Design review of a nanobody against a Bacteroidota nucleotidyltransferase

Target, a nucleotidyltransferase from Bacteroidota: MEPNALIIQKIKTFFLDKPVKKVYVFGSFARGEANENSDIDLYLELDYQQNTGLAFYGWFEQLKELLHVDVDLVTTNSASPYLKPFIEKDKRLVYERLS

Starting nanobody (VHH), numbered sequentially along the chain: EVQLVESGGGLVQAGGSLRLSCAASGFTSDYTITYWYRQAPGKEREWVAAISTKGRTLYADSVKGRFTISRDNSKNTVYLQMNSLKPEDTAVYYCNVLELFLGGRVEEYWGQGTQVTVSS

Computed backbone of the complex, before any changes:
Amino acid sequence: MEPNALIIQKIKTFFLDKPVKKVYVFGSFARGEANENSDIDLYLELDYQQNTGLAFYGWFEQLKELLHVDVDLVTTNSASPYLKPFIEKDKRLVYERLS
Amino acid sequence: EVQLVESGGGLVQAGGSLRLSCAASGFTSDYTITYWYRQAPGKEREWVAAISTKGRTLYADSVKGRFTISRDNSKNTVYLQMNSLKPEDTAVYYCNVLELFLGGRVEEYWGQGTQVTVSS
Repeated sequence: MEPNALIIQKIKTFFLDKPVKKVYVFGSFARGEANENSDIDLYLELDYQQNTGLAFYGWFEQLKELLHVDVDLVTTNSASPYLKPFIEKDKRLVYERLS
Repeated sequence: EVQLVESGGGLVQAGGSLRLSCAASGFTSDYTITYWYRQAPGKEREWVAAISTKGRTLYADSVKGRFTISRDNSKNTVYLQMNSLKPEDTAVYYCNVLELFLGGRVEEYWGQGTQVTVSS
């Protein structure tokens, strides 16, 4: 697994042109408990005013290839009410679109 | 075939400026992210800056406010303007491009590097 700082930098740059307002990490990676077998859990606040149509479907595959680990994507609208409090407790902001 | 050609390195006194160029050709995807990395002797390679296809930028804290990454789409060239250079900026600077495809495939390309030396 790549160093955590490099992983975070790759996540930030990946989302620069995506219709996403905010990206957080959560779960074991955010708590500093990840090992080489851990997934990276991303929590996304999408920009629903934009419809790119094409970009969304490739993201988890592109991120897996970019980061060399499995990536789980959860949106703020798709997180279950039972899971959301745990995500909100763990989450750490890694990308926020400015303007 | 994709080609990356870096230029603009050299020797400069502390406080000076240099502009690096990364000229690229051969991409078949419309979606690229261009990075500059640097590596000083005996140290690990570190990320410096990035620019997206749409021109959005991101900088490492160590260079923010001093370096500016930009692109000229008409020349398929990405620039790194380095101002207020410090001896700790001395390194080989590498251009790195990620080519992103709609099906999820990612291709990665590296330049050969250009030396920047900042004397005190």

All structures and effects described here are computed predictions that have not been checked by experiment.

1. The first variant swaps K to D at position 54, in the nanobody's CDR2, and the predicted effect is negative. The swap replaces a long, positively charged side chain with a short acidic one. Neither the starting design nor the variant can be placed reliably on the target, so no contact explains the loss. The starting design remains the parent sequence, the best so far, on which the next swap is made.

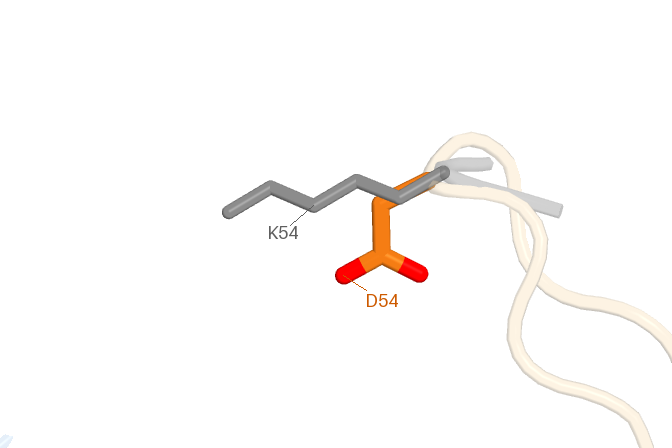
K to D at binder position 54, with the old binder laid onto the new pose and no target residue near enough to draw; close-ups show the old side chain in gray, the new one in orange and target residues in blue. These views use one predicted model apiece and draw its polar contacts as dashes; the description keeps to bonds found in a majority of the models.

2. Swapping T to L at position 57, also in CDR2, lowers predicted affinity. Leucine removes a hydroxyl and adds hydrophobic bulk, but the binding geometry is uncertain before and after, and it is unclear whether either side chain faces the target. T57 stays.

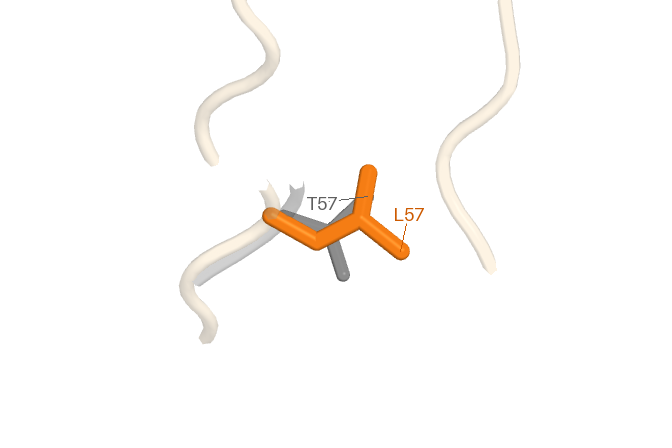
T to L at binder position 57, with the old binder superimposed on the new pose and no target residue close enough to show.

3. R to F at position 56 in CDR2 is predicted to be damaging. An aromatic ring cannot form the salt bridges that arginine can, although neither model is dependable enough to show that one is lost. The parent sequence keeps R56.

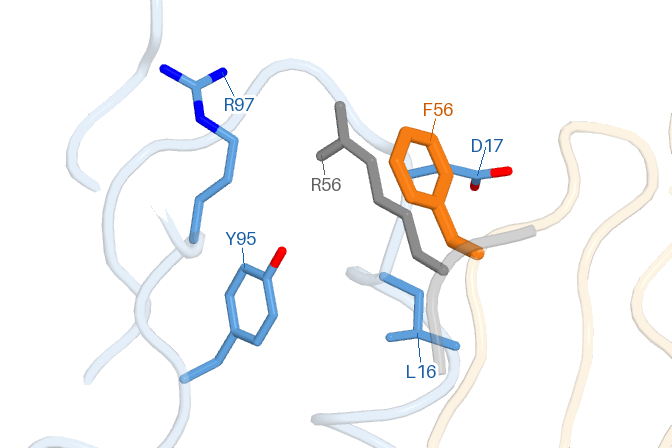
R to F at binder position 56, shown with target L16, D17, Y95 and R97.

4. With Y to F at position 35, in CDR1, predicted affinity is lower. The ring is preserved and only its hydroxyl goes, which suggests that the polar group has some value. No partner for it can be named while the nanobody's placement is unresolved, and the swap is dropped.

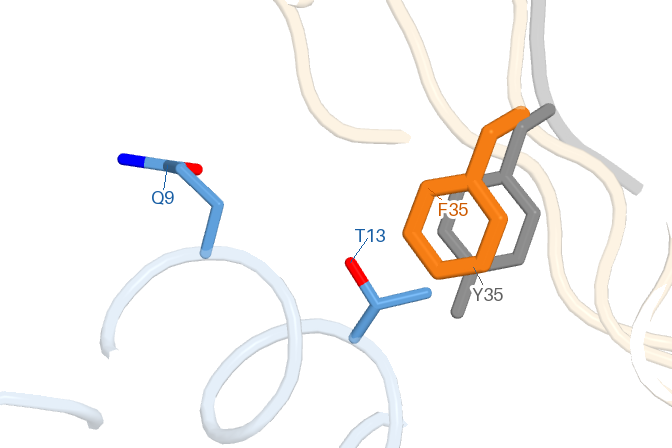
Y to F at binder position 35, shown with target Q9 and T13.

5. Y to T at position 35 is predicted to be tolerated, leaving the design about level with the parent sequence. The tyrosine has no trustworthy contacts for comparison, while the threonine just grazes target T13. Threonine has a hydroxyl and phenylalanine does not, so that group may matter more here than the ring, though the evidence is thin. With no clear gain, Y35 is retained.

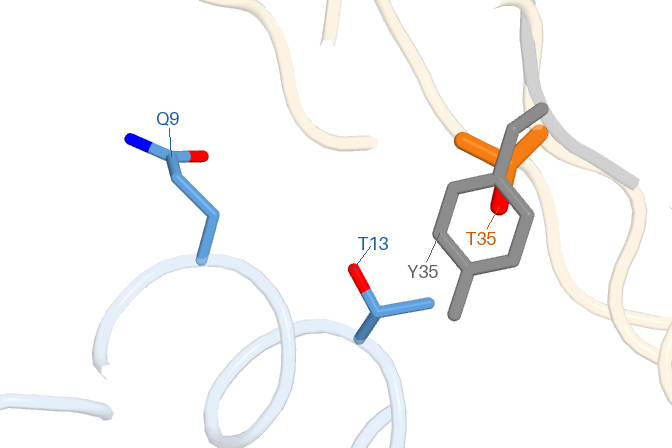
Y to T at binder position 35, alongside target Q9 and T13.

6. In CDR3, V to H at position 106 has a negative predicted effect. A small hydrophobic side chain becomes a larger and more polar ring. The models do not settle on a binding arrangement for either sequence, so the cause remains open and V106 stays.

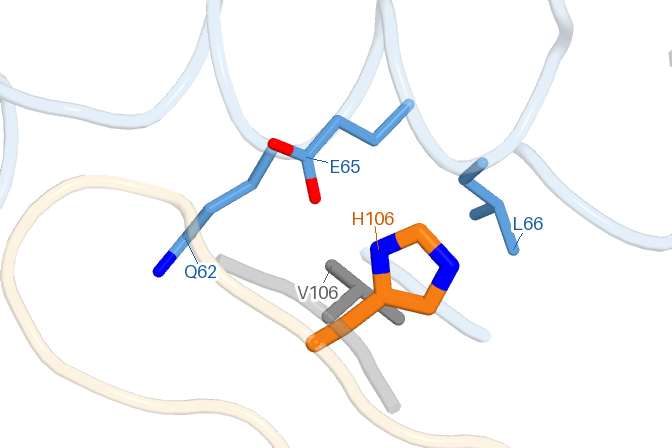
V to H at binder position 106, with target Q62, E65 and L66.

7. The swap of V to K at position 106 lowers predicted affinity. Lysine and histidine are both larger and more polar than valine, so the position may prefer a compact hydrophobic residue. That inference rests on chemistry alone, since the contacts are again uncertain. The parent sequence is unchanged.

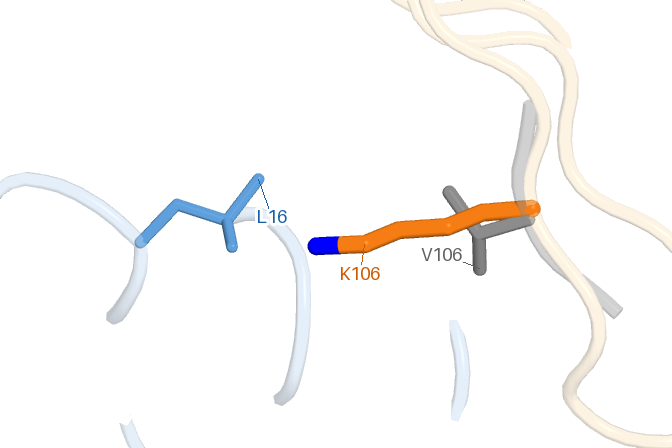
V to K at binder position 106, with the old binder overlaid on the new pose and target L16 drawn.

8. For F to R at position 101, in CDR3, the predicted effect is about neutral. The two residues differ sharply in charge, but both are large and end in a flat group. Neither version has a well-defined position on the target, which makes this weak evidence that they are interchangeable. F101 is kept.

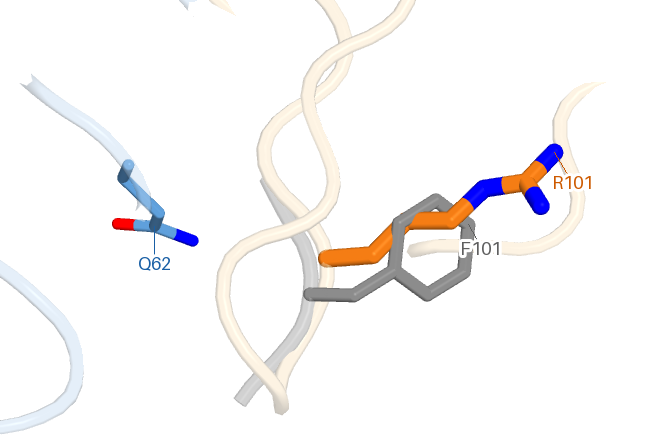
F to R at binder position 101, shown with target Q62.

9. Changing L to R at position 58, in CDR2, is predicted to be damaging. A charged side chain would be a poor substitute if the leucine covers a nonpolar surface, but the modelled complexes are too uncertain to establish this. L58 remains in the parent sequence.

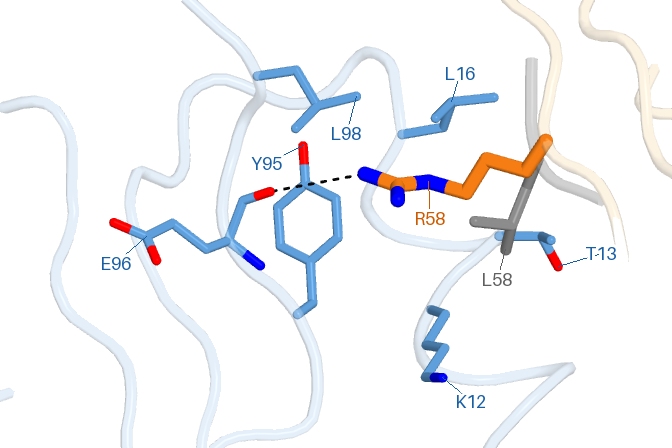
L to R at binder position 58, with target K12, T13, L16, Y95, E96 and L98.

10. Predicted affinity falls with F to Q at position 101. Arginine is tolerated at this CDR3 position, so added polarity alone is an unlikely cause, and glutamine's smaller size may matter more. There are no reliable contacts against which to check the idea. The variant is set aside.

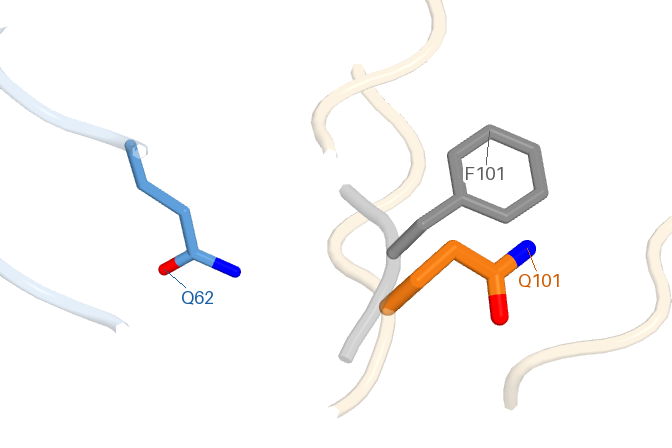
F to Q at binder position 101, alongside target Q62.

11. The predicted effect of R to G at position 56 is negative. Glycine removes the side chain and can loosen the CDR2 backbone. Since bulky phenylalanine also fares worse, arginine's charge or hydrogen bonding may be what counts, although the binding mode is still undetermined. The starting design continues as the parent sequence.

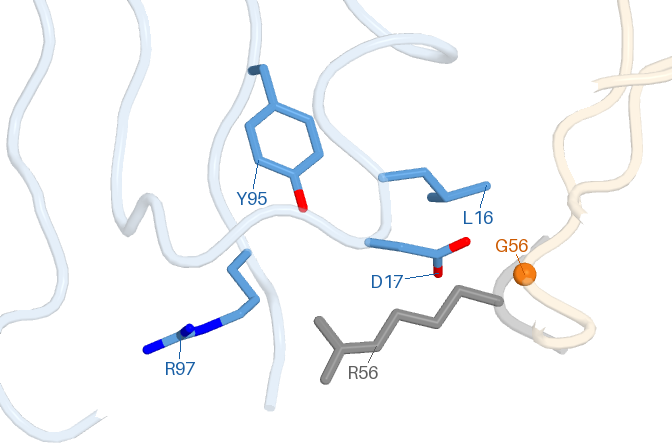
R to G at binder position 56, with target L16, D17, Y95 and R97.

12. L to D at position 98, in CDR3, is predicted to be advantageous. With leucine the nanobody has no dependable placement, whereas D98 forms a salt bridge with target K10 and rests against target L66. These residues lie in separate helical stretches of the target. A carboxylate offers the lysine a charge partner that leucine cannot, and this pairing plausibly helps fix the nanobody's orientation. The D98 variant becomes the parent sequence.

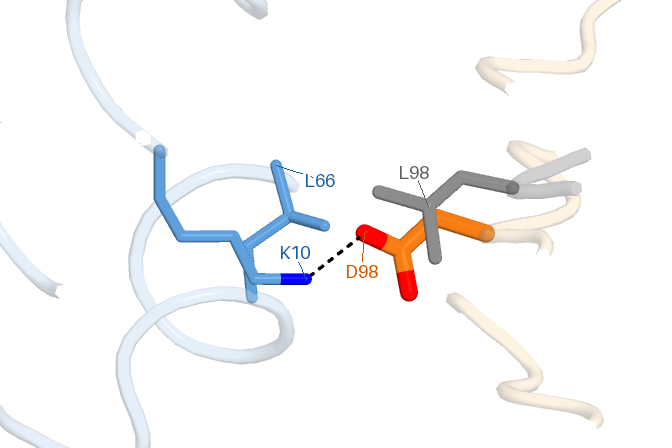
L to D at binder position 98, shown with target K10 and L66.

13. Swapping K to Q at position 54 leaves predicted affinity essentially unchanged. Both residues lie against target D17 and make a backbone hydrogen bond with it. Such a bond can survive a change of side chain, and the lysine's positive charge appears dispensable. The earlier loss with aspartate could reflect repulsion from D17, though that variant has no reliable geometry to confirm it. K54 stays.

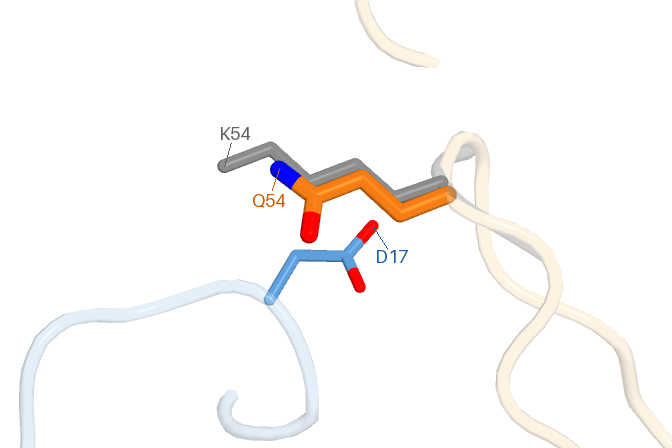
K to Q at binder position 54, with target D17.

14. With I to L at position 33, in CDR1, predicted affinity is higher. Each side chain sits against target T13, so the contacts alone do not explain the gain. The two are isomers, with isoleucine branching next to the backbone and leucine one carbon farther out, and leucine's shape may fit this helix surface better. L33 is carried forward together with D98.

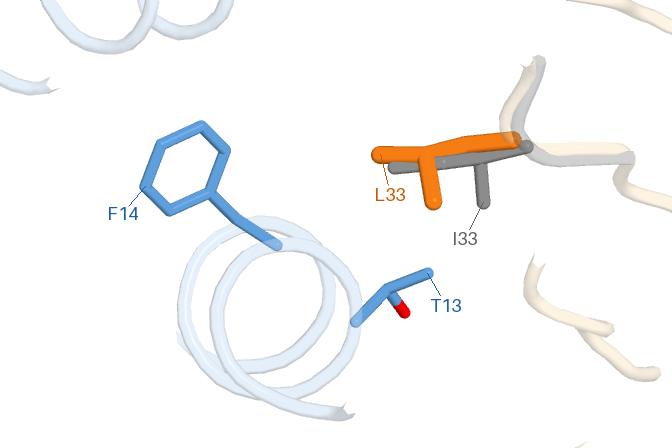
I to L at binder position 33, shown with target T13 and F14.

15. F to T at position 101 has a negative predicted effect. The backbone hydrogen bond to target Q62 is present before and after, so no lost contact accounts for the result. Taken with the arginine and glutamine variants of the starting design, it suggests that a large side chain is useful here, perhaps in supporting the shape of CDR3. The parent sequence retains F101.

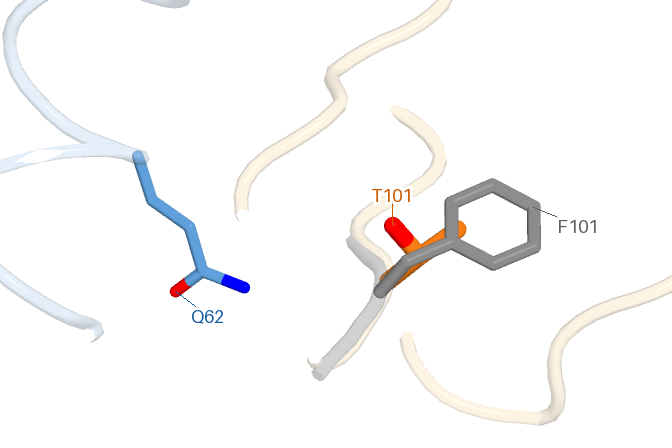
F to T at binder position 101, with target Q62.

16. The swap of L to V at position 33 is predicted to be severely damaging. Valine still touches target T13, as leucine does, so the drop is not explained by a change of partner. Valine is shorter and, like isoleucine, branches next to the backbone. Both fare worse than leucine, which suggests that reach and branching govern how well this CDR1 residue fits. L33 is kept.

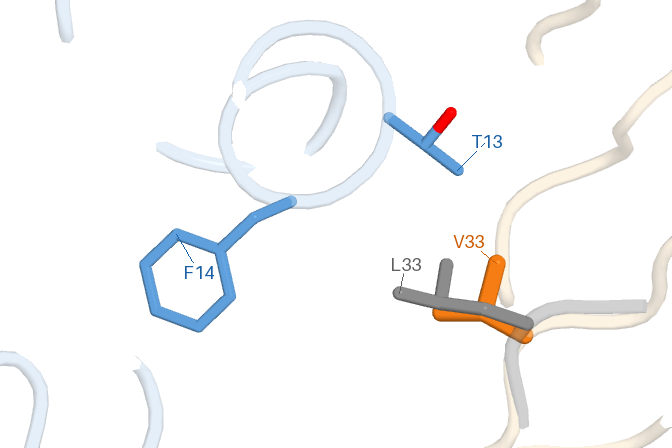
L to V at binder position 33, alongside target T13 and F14.

17. For Y to E at position 31, in CDR1, the predicted effect is positive. The tyrosine lies against target D17 and hydrogen bonds to it, while the glutamate gives up those contacts and forms a salt bridge with neighboring target K18. A smaller, acidic side chain may suit this charged loop better than an aromatic ring, but the swap does not separate the value of the bridge from that of removing tyrosine. E31 joins L33 and D98 in the parent sequence.

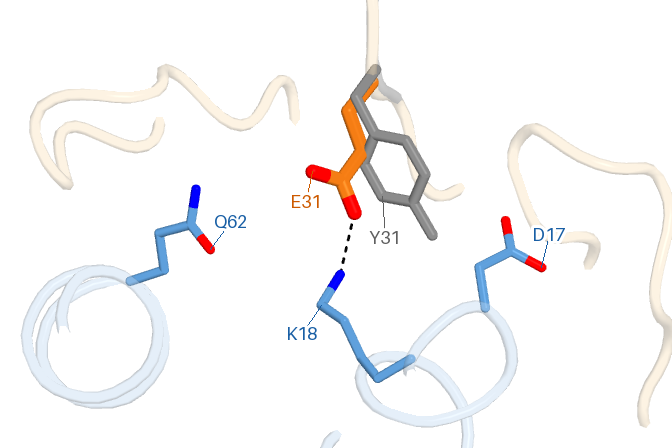
Y to E at binder position 31, with target D17, K18 and Q62.

18. E to D at position 31 is predicted to be tolerated, with no clear change either way. The shorter side chain loses the salt bridge to target K18 and puts its negative charge near that of target D17. Both changes look unfavorable, so the contacts do not account for the even outcome. The specific bridge is probably not essential, and the advantage over tyrosine may come from what the two acids share, namely their charge or smaller size. E31 remains.

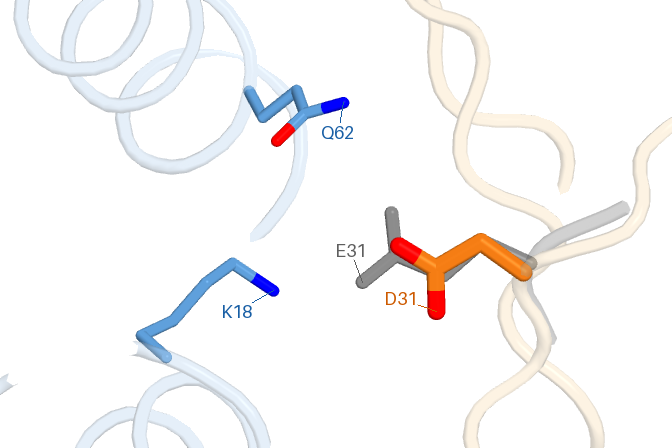
E to D at binder position 31, shown with target K18 and Q62.

19. Swapping L to F at position 33 makes predicted affinity much lower. In the current parent sequence, L33 meets both T13 and F14 of the target, and phenylalanine keeps those partners. Elsewhere, however, binder V106 in CDR3 loses its contact with target Q62. The larger, rigid ring may shift the nanobody enough to disturb another part of the interface, consistent with the narrow shape preference suggested by isoleucine and valine. The swap is not carried forward.

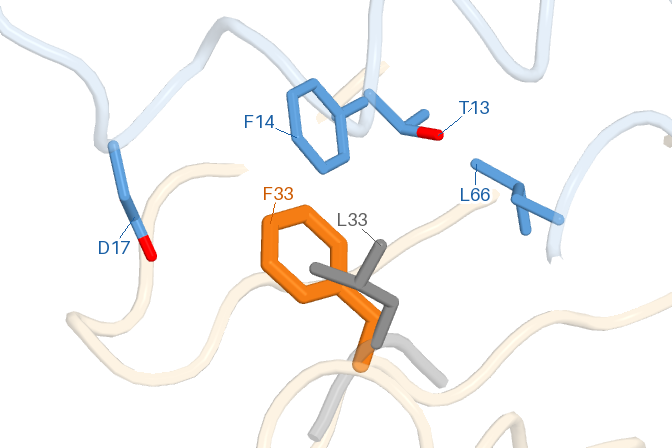
L to F at binder position 33, with target T13, F14, D17 and L66.

The best design overall combines Y to E at position 31, I to L at position 33 and L to D at position 98. It is predicted to be far better than the starting design, and its interface is modelled with moderate confidence.

Final nanobody: EVQLVESGGGLVQAGGSLRLSCAASGFTSDETLTYWYRQAPGKEREWVAAISTKGRTLYADSVKGRFTISRDNSKNTVYLQMNSLKPEDTAVYYCNVDELFLGGRVEEYWGQGTQVTVSS

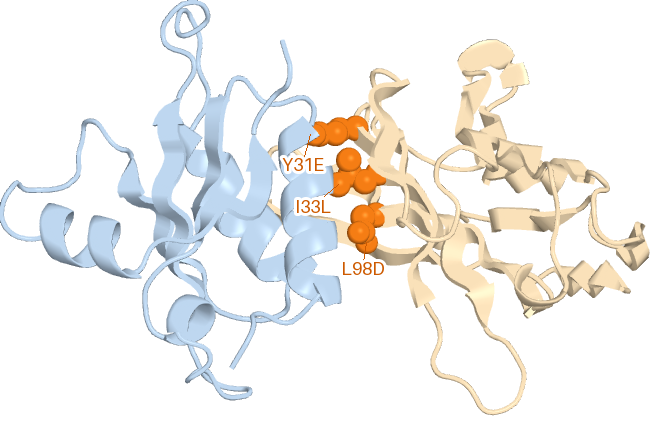
The whole final complex, with the target in pale blue, the binder in pale orange and the side chains that differ from the start as orange spheres.

The predictions favor a binder that covers the target's helical surface from L6 to L16, reaches the adjoining loop at D17 and K18, and lays CDR3 against a second helical patch at Q62, E65 and L66. The clearest preferences are at binder positions 98 and 33. Aspartate at 98 pairs with target K10, and its arrival coincides with a defined binding arrangement. Leucine at 33 fits against target T13 and F14, where hydrophobicity alone is not enough: isoleucine is predicted to be worse, and valine and phenylalanine far worse. At position 31, glutamate is favored over tyrosine, and aspartate does about as well without a salt bridge.

In CDR2, the final model has binder R56 forming a salt bridge with target D17 and resting on target L16, while binder L58 covers target K12, T13 and L16. Binder S52 also hydrogen bonds to D17, with backbone hydrogen bonds added by T53 and K54. In CDR3, L100 meets target F14 and L66, V106 lies against target Q62, E65 and L66, and F101 makes its backbone hydrogen bond to Q62. Along the first helix, binder Y35 contacts target Q9 and T13, and binder Y37, W47 and A50 meet target L6, Q9 and T13, respectively. Positions 37, 47, 50, 52, 53 and 100 are not varied here, so their preferences are unknown.

The remaining guidance is more tentative, because most of it comes from variants without a reliable placement. The predictions favor arginine at 56, a hydroxyl-bearing residue at 35, a large side chain at 101 and aliphatic residues at 58 and 106, with either lysine or glutamine at 54. They argue against an acid at 54 beside target D17, smaller polar residues at 101, and larger basic or polar residues at 58 and 106. The strongest predicted penalties come from shrinking or enlarging the leucine at position 33.